The surface of Glutaredoxin 1 covered by this antibody Fv combines a largely hydrophobic patch of β-strands with neighbouring loops, parts of helices and the amino terminus. All structures and binding outcomes described here are computed, not measured.

Target sequence: MLIAIFGRPNCPYCDKAKALAEELTSQGHSYIYKDIQKENISKAELARICDKPVETVPQIFVNGQHIGGYTEMEAKFKS

Starting design: VH: QVQLVQSGAEVKKPGASVKVSCKAFGYKFTRSIIHWVRQAPGQGLEWVGWIYPLIGETKYAQKFQGRVTMTRDTSISTAYMELSRLRSDDTAVYYCARMSSHGLHDYLGVWGQGTMVTVSS VL: DIQMTQSPSSVSASVGDRVTIACRASQDVRNFLNWYQQRPGKAPQLLIYAASSLHSGVPSRFSGSGSGTDFTLTINSLQPEDFATYYCQQNFNGIFTFGGGTKLEIK

Predicted structure:
Amino acid sequence: MLIAIFGRPNCPYCDKAKALAEELTSQGHSYIYKDIQKENISKAELARICDKPVETVPQIFVNGQHIGGYTEMEAKFKS
Amino acid sequence: QVQLVQSGAEVKKPGASVKVSCKAFGYKFTRSIIHWVRQAPGQGLEWVGWIYPLIGETKYAQKFQGRVTMTRDTSISTAYMELSRLRSDDTAVYYCARMSSHGLHDYLGVWGQGTMVTVSS
Amino acid sequence: DIQMTQSPSSVSASVGDRVTIACRASQDVRNFLNWYQQRPGKAPQLLIYAASSLHSGVPSRFSGSGSGTDFTLTINSLQPEDFATYYCQQNFNGIFTFGGGTKLEIK
Repeated sequence: MLIAIFGRPNCPYCDKAKALAEELTSQGHSYIYKDIQKENISKAELARICDKPVETVPQIFVNGQHIGGYTEMEAKFKS
Repeated sequence: QVQLVQSGAEVKKPGASVKVSCKAFGYKFTRSIIHWVRQAPGQGLEWVGWIYPLIGETKYAQKFQGRVTMTRDTSISTAYMELSRLRSDDTAVYYCARMSSHGLHDYLGVWGQGTMVTVSS
Repeated sequence: DIQMTQSPSSVSASVGDRVTIACRASQDVRNFLNWYQQRPGKAPQLLIYAASSLHSGVPSRFSGSGSGTDFTLTINSLQPEDFATYYCQQNFNGIFTFGGGTKLEIK
């Protein structure tokens, strides 16, 4: 699975998502982390990327599909 | 109903570049990863790389790093692969393929028809 | 990059035979191993994913086994339509690597 995480600094759930993604690389998955502040991704642009209204980070994609935030990421990869 | 349609055959001289297109039908283009795979005549399959259409991120096989560029235009649901500084051993059928999944396992489930690229002096 | 070695490069067999094709990875790929069938002049088609799981619509005479570095594809009771080239492919680290292929010729 290819995991894309949109996050920011000073975001505890973004840190959790990144830590889980690092663990998943040892299991054969891969990830990309996009810092929305460094990338100049606005709230409106993030909503357009997610194809729905979103107010929070992290926003998680797996193989191009939006799955939600950290809670949904944890549920998908921890059975 | 899910379908990938590629551009037509091309004949190029050594040192030129080629750009192959792959138009997606029957699904949301940004919801899947597109891979490129080539096959020289009578030879095996060789992975070239993938593009993540949502964000434009790419990964290339080490052999092609520096010669291949993968791009996309999301407004027309089309992926592109450009190979530069062509050599005769780049003569191959170039496929695009849509990555599919079952559980946590990925595979290339839908393939384009292939584009023959011939490089001859 | 992870290298994939397939053997044999070709095999000739009769209808009804059992054929086994081997694939070896240069590193541990767990079960991130797929098998594809390619008929002449056509794009490849998935047979097996996750080393041993049959893709939808694939006949049960096809089976896959192995994990880590050593994998096999087995065709029980070979049929005329099984004349094709077979490829293993790993995707453990988001990089896809194909084996060199095994051409199956029907006697």

Numbering is sequential along each chain and follows no antibody scheme. The heavy chain covers target Met1, Leu2, Phe6 and Asn63, while the light chain meets the region around target Gly28. Each variant is compared with the baseline, the best design up to that point.

## Variant 1: CDR-H2 and CDR-L1

Heavy-chain p.Ile55Leu + light-chain p.Arg30Lys is predicted to improve binding. Leucine rests against target Phe6, as isoleucine does. Lysine trades arginine's hydrogen bond to the target Ser26 backbone for packing against target Gln27, which light-chain Phe32 now also reaches. This comparison cannot separate the edits, and both enter the baseline.

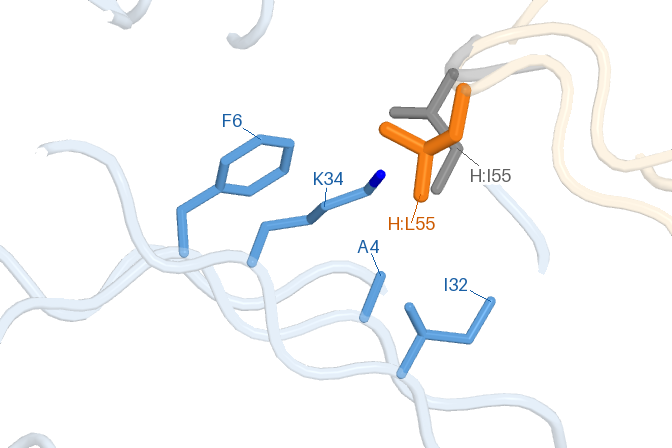
Heavy-chain p.Ile55Leu near target Phe6 and Ile32, with the old side chain gray, the new one orange and target residues blue. These views use one predicted model apiece and draw its polar contacts as dashes; the description keeps to bonds found in a majority of the models.

## Variant 2: CDR-H2

After the reversion heavy-chain p.Leu55Ile, predicted binding is about unchanged. Isoleucine keeps the contact with target Phe6 and adds target Ile32. Either aliphatic isomer seems to suit this patch, which points to light-chain Lys30 as the source of the preceding gain. Leucine stays.

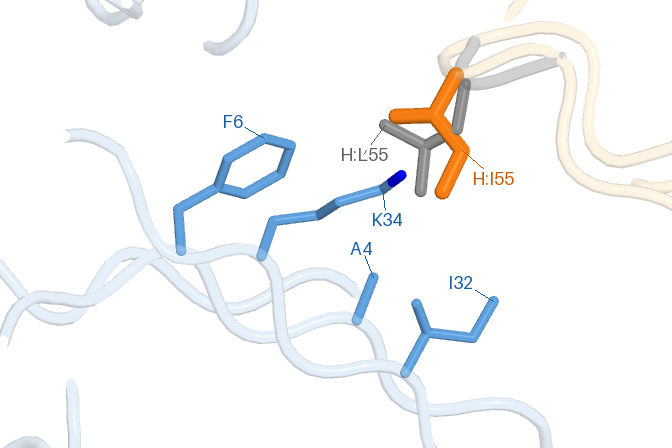
Heavy-chain p.Leu55Ile near target Phe6 and Ile32.

## Variant 3: CDR-H3

Heavy-chain p.Asp106Pro greatly weakens predicted affinity. Aspartate hydrogen-bonds to the target Met1 backbone and to target Asn63, whereas proline, with no polar side-chain group, only rests against the latter. Heavy-chain Tyr52 also loses its hydrogen bond to target Gly64, suggesting that the disturbance spreads beyond the edited loop.

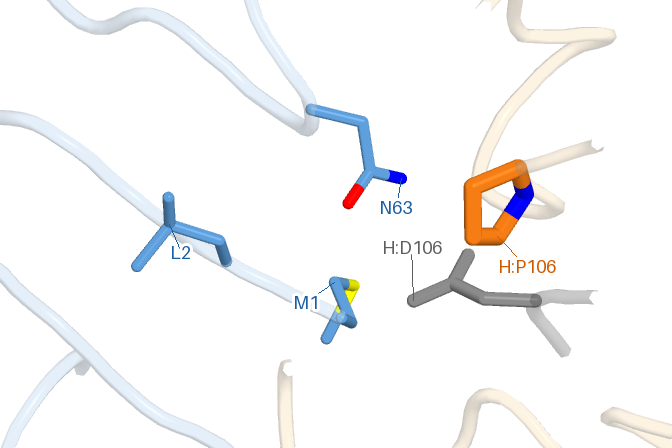
Heavy-chain p.Asp106Pro beside target Met1, Leu2 and Asn63.

## Variant 4: CDR-H1 and CDR-L3

For heavy-chain p.Arg31Ala + light-chain p.Asn93Tyr, modelled binding deteriorates sharply. In the baseline, the arginine hydrogen-bonds to the target Ile49 backbone, and the asparagine lies against target Gly28, bonded backbone to backbone. The variant cannot be placed reliably on the target, so a lost hydrogen bond and crowding by tyrosine remain conjectures.

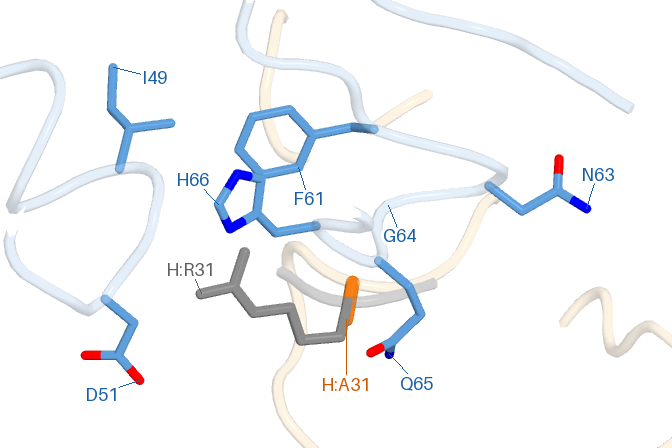
Heavy-chain p.Arg31Ala near target Ile49, Asp51 and Gln65.

## Variant 5: CDR-H1

With heavy-chain p.Arg31Phe in place, the binder is expected to underperform the baseline. The hydrogen bond to target Ile49 gives way to packing against target Gln65. A bulky, nonpolar ring may be a poor match for these polar partners.

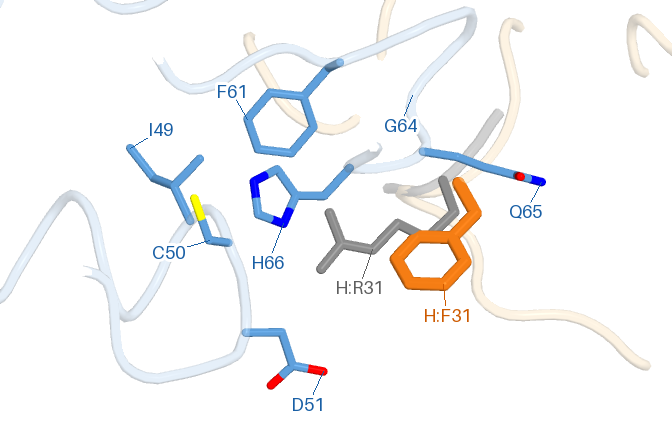
Heavy-chain p.Arg31Phe near target Ile49 and Gln65.

## Variant 6: CDR-H3 and CDR-L3

Relative to the baseline, heavy-chain p.Ser101Lys + light-chain p.Phe92Ser is predicted to bind far worse. The original serine grazes target Met1 and Asn63, and the phenylalanine covers target Gln27 and Gly28. No dependable complex emerges for the variant. The long, charged lysine, the missing ring or both could be responsible.

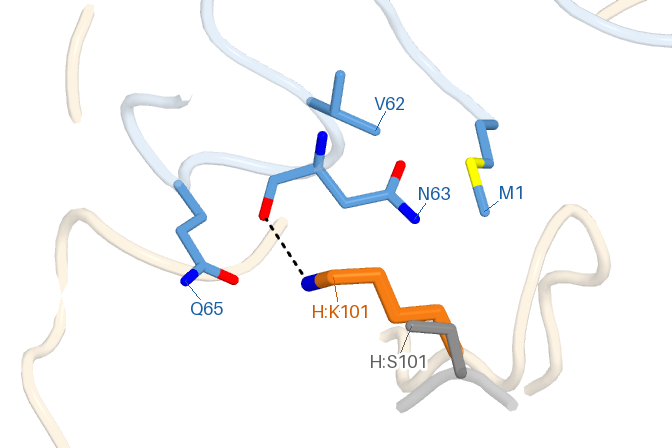
Heavy-chain p.Ser101Lys beside target Met1 and Asn63.

## Variant 7: CDR-H1 and CDR-H3

Heavy-chain p.Arg31Asn + p.Gly103Ser makes little difference to predicted binding. Asparagine exchanges the bond to target Ile49 for contact with target Gln65, and serine finds no stable partner where glycine skims target Met1 and Lys76. Arginine's hydrogen bond thus seems dispensable, so its loss alone is unlikely to explain variant 5. Neither edit is carried forward here.

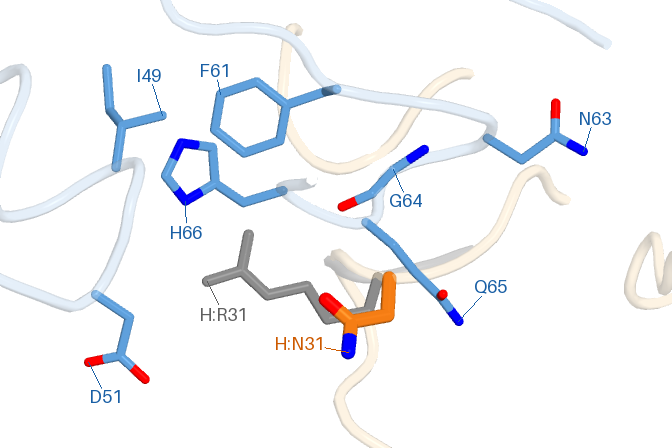
Heavy-chain p.Arg31Asn near target Ile49 and Gln65.

## Variant 8: CDR-H2

After heavy-chain p.Tyr52Leu, computed binding improves. Tyrosine lies against target Leu2, Ala4 and Gly64 and hydrogen-bonds to that glycine's backbone, while leucine only brushes target Leu2, Asn63 and Gly64. These sparser contacts do not explain the gain, although a smaller hydrophobic residue may be easier to accommodate. The edit joins the baseline.

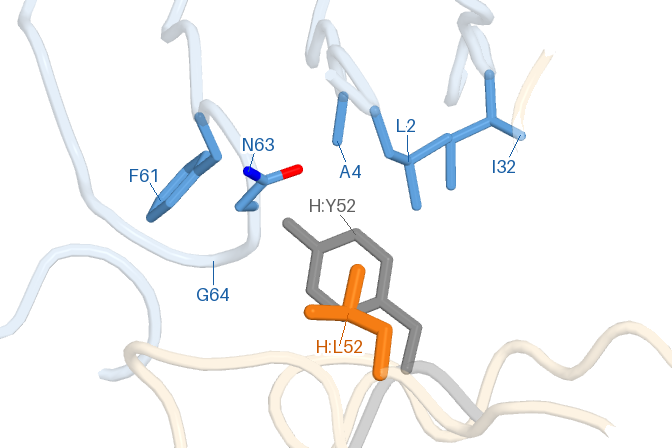
Heavy-chain p.Tyr52Leu facing target Leu2, Ala4 and Gly64.

## Variant 9: CDR-H3

Heavy-chain p.Asp106Phe severely weakens predicted affinity. The variant has no trustworthy placement, so its contacts are unknown. A phenyl ring cannot reproduce aspartate's hydrogen bonds to target Met1 and Asn63, and may also be too large for the site.

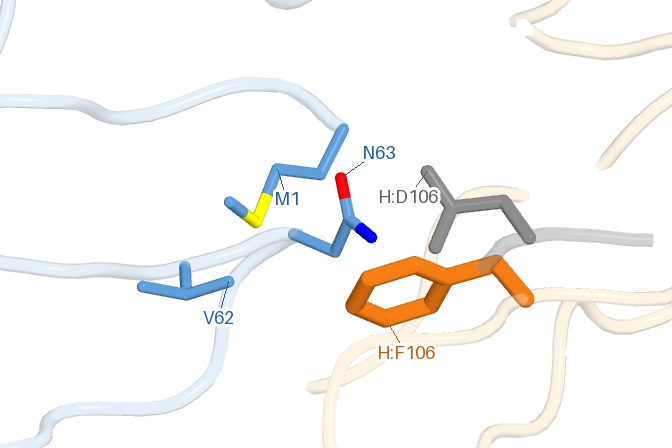
Heavy-chain p.Asp106Phe beside target Met1 and Asn63.

## Variant 10: CDR-H2

For heavy-chain p.Glu57Ala, modelled binding persists essentially unchanged. Glutamate leans on target Ile32, which alanine scarcely reaches, so this contact appears to contribute little. The baseline keeps glutamate.

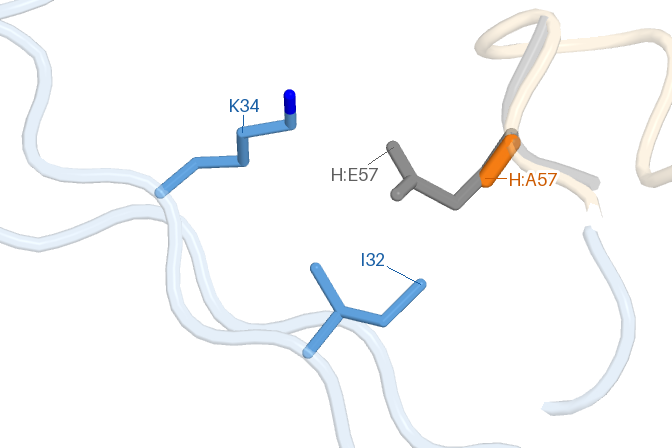
Heavy-chain p.Glu57Ala near target Ile32 and Lys34.

## Variant 11: CDR-H1

With heavy-chain p.Lys28Arg in place, the binder is expected roughly to match the baseline. Both residues form a salt bridge with target Asp51, suggesting that either positive group serves. Lysine is retained.

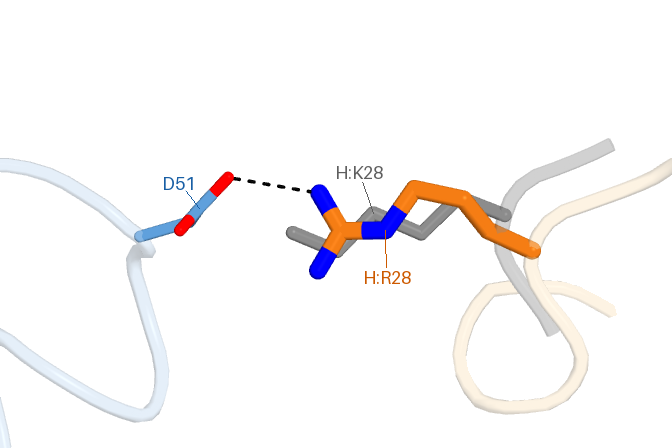
Heavy-chain p.Lys28Arg opposite target Asp51.

## Variant 12: CDR-H3 and CDR-L3

Relative to the baseline, heavy-chain p.Asp106Asn + light-chain p.Asn91Asp is predicted to bind much worse. The new asparagine still bonds to target Asn63 and touches target Met1, but loses the hydrogen bond to that methionine's backbone. Light-chain residue 91 gives up a marginal contact with target Gly28, and light-chain Lys30 and Phe32 both leave target Gln27. A neutral amide may suit the target's amino terminus less well than a carboxylate, although the added light-chain charge could also be costly.

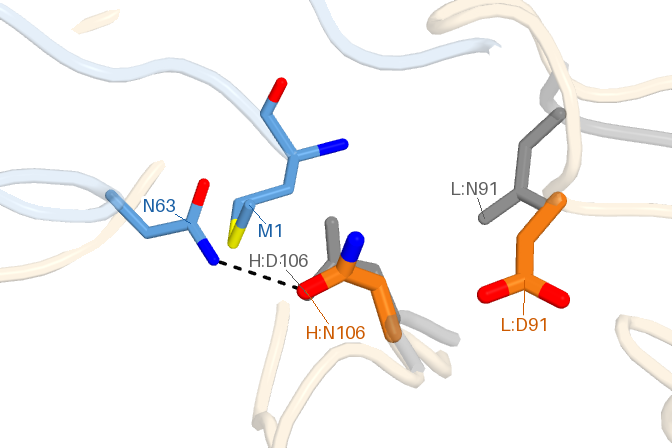
Heavy-chain p.Asp106Asn + light-chain p.Asn91Asp with target Met1 and Asn63.

## Variant 13: CDR-L3

Light-chain p.Phe92Asp is predicted to impair binding greatly. The ring's packing against target Gln27 and Gly28 dwindles to a faint contact, and light-chain Lys30 also parts from that glutamine. Glycine leaves the target backbone accessible to a flat ring, for which a short, charged side chain is probably a poor substitute.

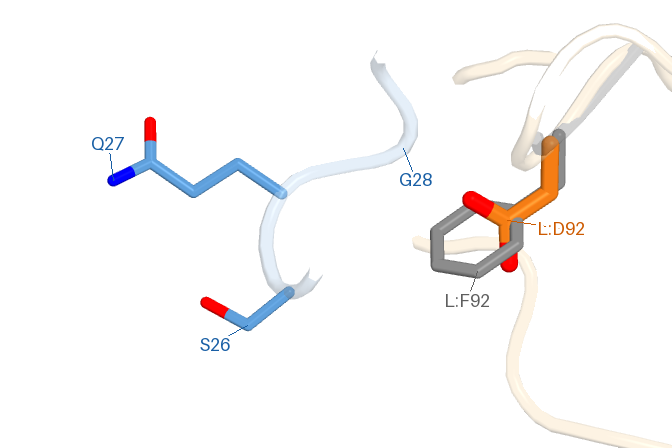
Light-chain p.Phe92Asp beside target Ser26, Gln27 and Gly28.

## Variant 14: CDR-H2 and CDR-H3

After heavy-chain p.Leu55Met + p.Gly103Ile, computed binding is reduced. Methionine keeps leucine's contact with target Phe6 and extends to target Ala4 and Lys34, while isoleucine makes no lasting contact in place of glycine's slight ones. The contacts leave the decline unexplained. A β-branched residue might strain CDR-H3, or the flexible methionine might be costly to immobilise.

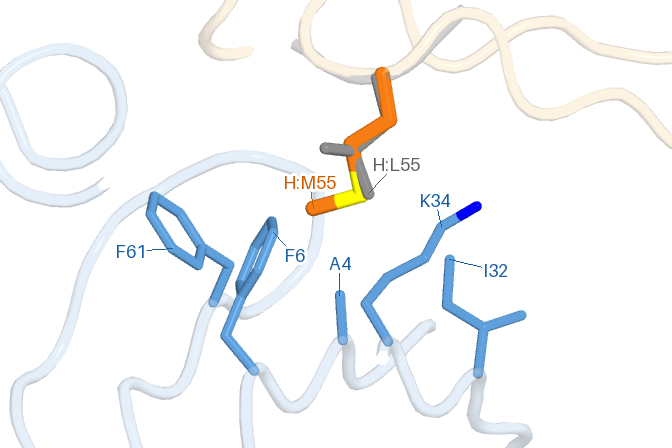
Heavy-chain p.Leu55Met near target Ala4, Phe6 and Lys34.

## Variant 15: CDR-H3

Heavy-chain p.Met99Asn + p.Asp106Ser sharply weakens predicted affinity. Asparagine loses most of methionine's packing against target Asn63. Serine preserves a hydrogen bond to that residue but no longer engages target Met1. Although the edits are confounded, the result again suggests that bonding to target Asn63 alone is insufficient.

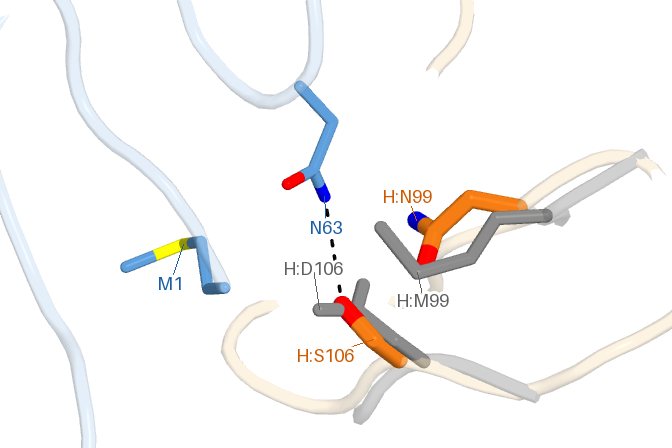
Heavy-chain p.Met99Asn + p.Asp106Ser with target Met1 and Asn63.

## Variant 16: CDR-L3

For light-chain p.Asn93Ser + p.Gly94Ile, modelled binding deteriorates. Where glycine only grazes target Gly28, isoleucine reaches target Met1, Leu2 and Ser30. Serine, however, loses asparagine's backbone hydrogen bond with target Gly28, and packing against target Gln27 and Ile49 diminishes elsewhere. These losses may outweigh the added hydrophobic contact.

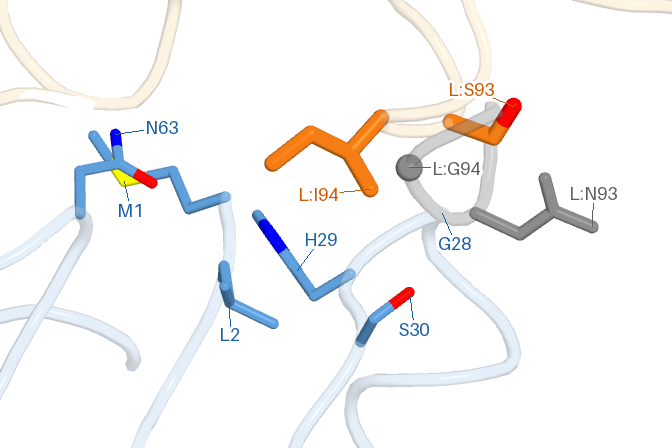
Light-chain p.Asn93Ser + p.Gly94Ile near target Met1, Leu2, Gly28 and Ser30.

## Variant 17: CDR-H1 and CDR-L3

With heavy-chain p.Arg31Asn + light-chain p.Gly94Met in place, the binder is expected to outbind the baseline. Asparagine settles against target Gln65, which arginine only skims in this baseline. Methionine reaches target Met1, Leu2 and Ser30, as isoleucine does in variant 16, but here light-chain Asn93 is intact. The neutral result of variant 7 hints that methionine supplies the gain, though no variant isolates it. Both edits are kept.

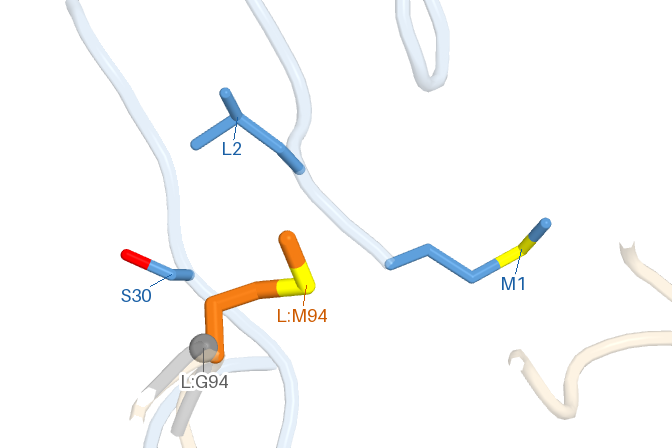
Light-chain p.Gly94Met beside target Met1, Leu2 and Ser30.

## Variant 18: CDR-H1 and CDR-H2

Relative to the baseline, heavy-chain p.Lys28Glu + p.Leu52Asp is predicted to bind far worse. In the baseline, the lysine pairs with target Asp51 and the leucine now rests on target Leu2. The variant yields no reliable complex, but repulsion between carboxylates and a charge set against a hydrophobic patch are both plausible causes.

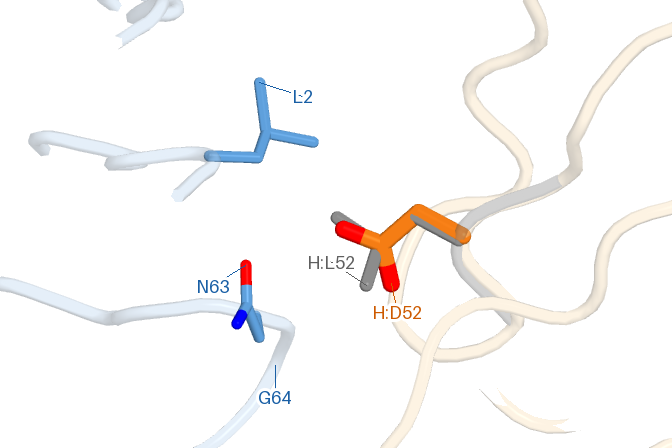
Heavy-chain p.Leu52Asp, superimposed on the baseline pose, with target Leu2, Asn63 and Gly64.

## The preferred interface

Variant 17 is the best design overall and is predicted to bind far better than the starting design, with a confidently modelled interface. It carries heavy-chain p.Arg31Asn + p.Tyr52Leu + p.Ile55Leu and light-chain p.Arg30Lys + p.Gly94Met.

Final design: VH: QVQLVQSGAEVKKPGASVKVSCKAFGYKFTNSIIHWVRQAPGQGLEWVGWILPLLGETKYAQKFQGRVTMTRDTSISTAYMELSRLRSDDTAVYYCARMSSHGLHDYLGVWGQGTMVTVSS VL: DIQMTQSPSSVSASVGDRVTIACRASQDVKNFLNWYQQRPGKAPQLLIYAASSLHSGVPSRFSGSGSGTDFTLTINSLQPEDFATYYCQQNFNMIFTFGGGTKLEIK

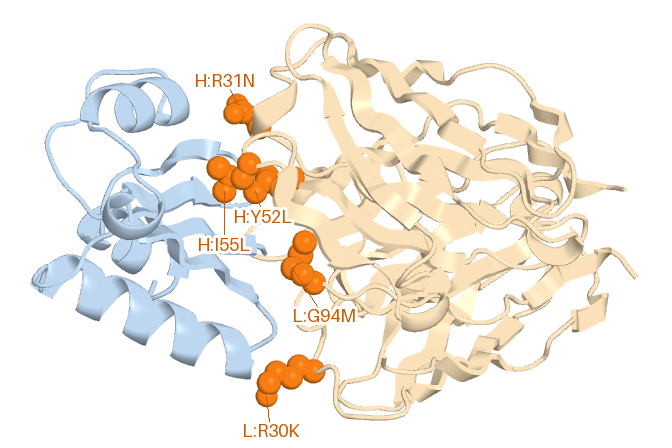
The whole final complex, with the target pale blue, the binder pale orange and side chains that differ from the start as orange spheres.

The predictions most clearly favour aspartate at heavy-chain 106, bonded to target Met1 and Asn63, and phenylalanine at light-chain 92, covering target Gln27 and Gly28. With less direct evidence, they favour light-chain Lys30 and Asn93 along the same stretch, and light-chain Met94 against the target's first residues.

Over the target's strands, they favour aliphatic side chains: leucine over tyrosine at heavy-chain 52, and leucine or isoleucine at heavy-chain 55. Either lysine or arginine serves at heavy-chain 28, opposite target Asp51. Heavy-chain 31 accommodates asparagine, and heavy-chain 57 tolerates alanine.

The predictions argue against replacing heavy-chain Asp106, placing an acid at light-chain 92 or placing phenylalanine at heavy-chain 31. Paired edits also caution against acids at heavy-chain 28 and 52, and against bulk at heavy-chain 101 and 103. Overall, they favour a binder that keeps its hydrogen bonds to target Met1, Gly28 and Asn63 and surrounds them with well-fitted hydrophobic side chains.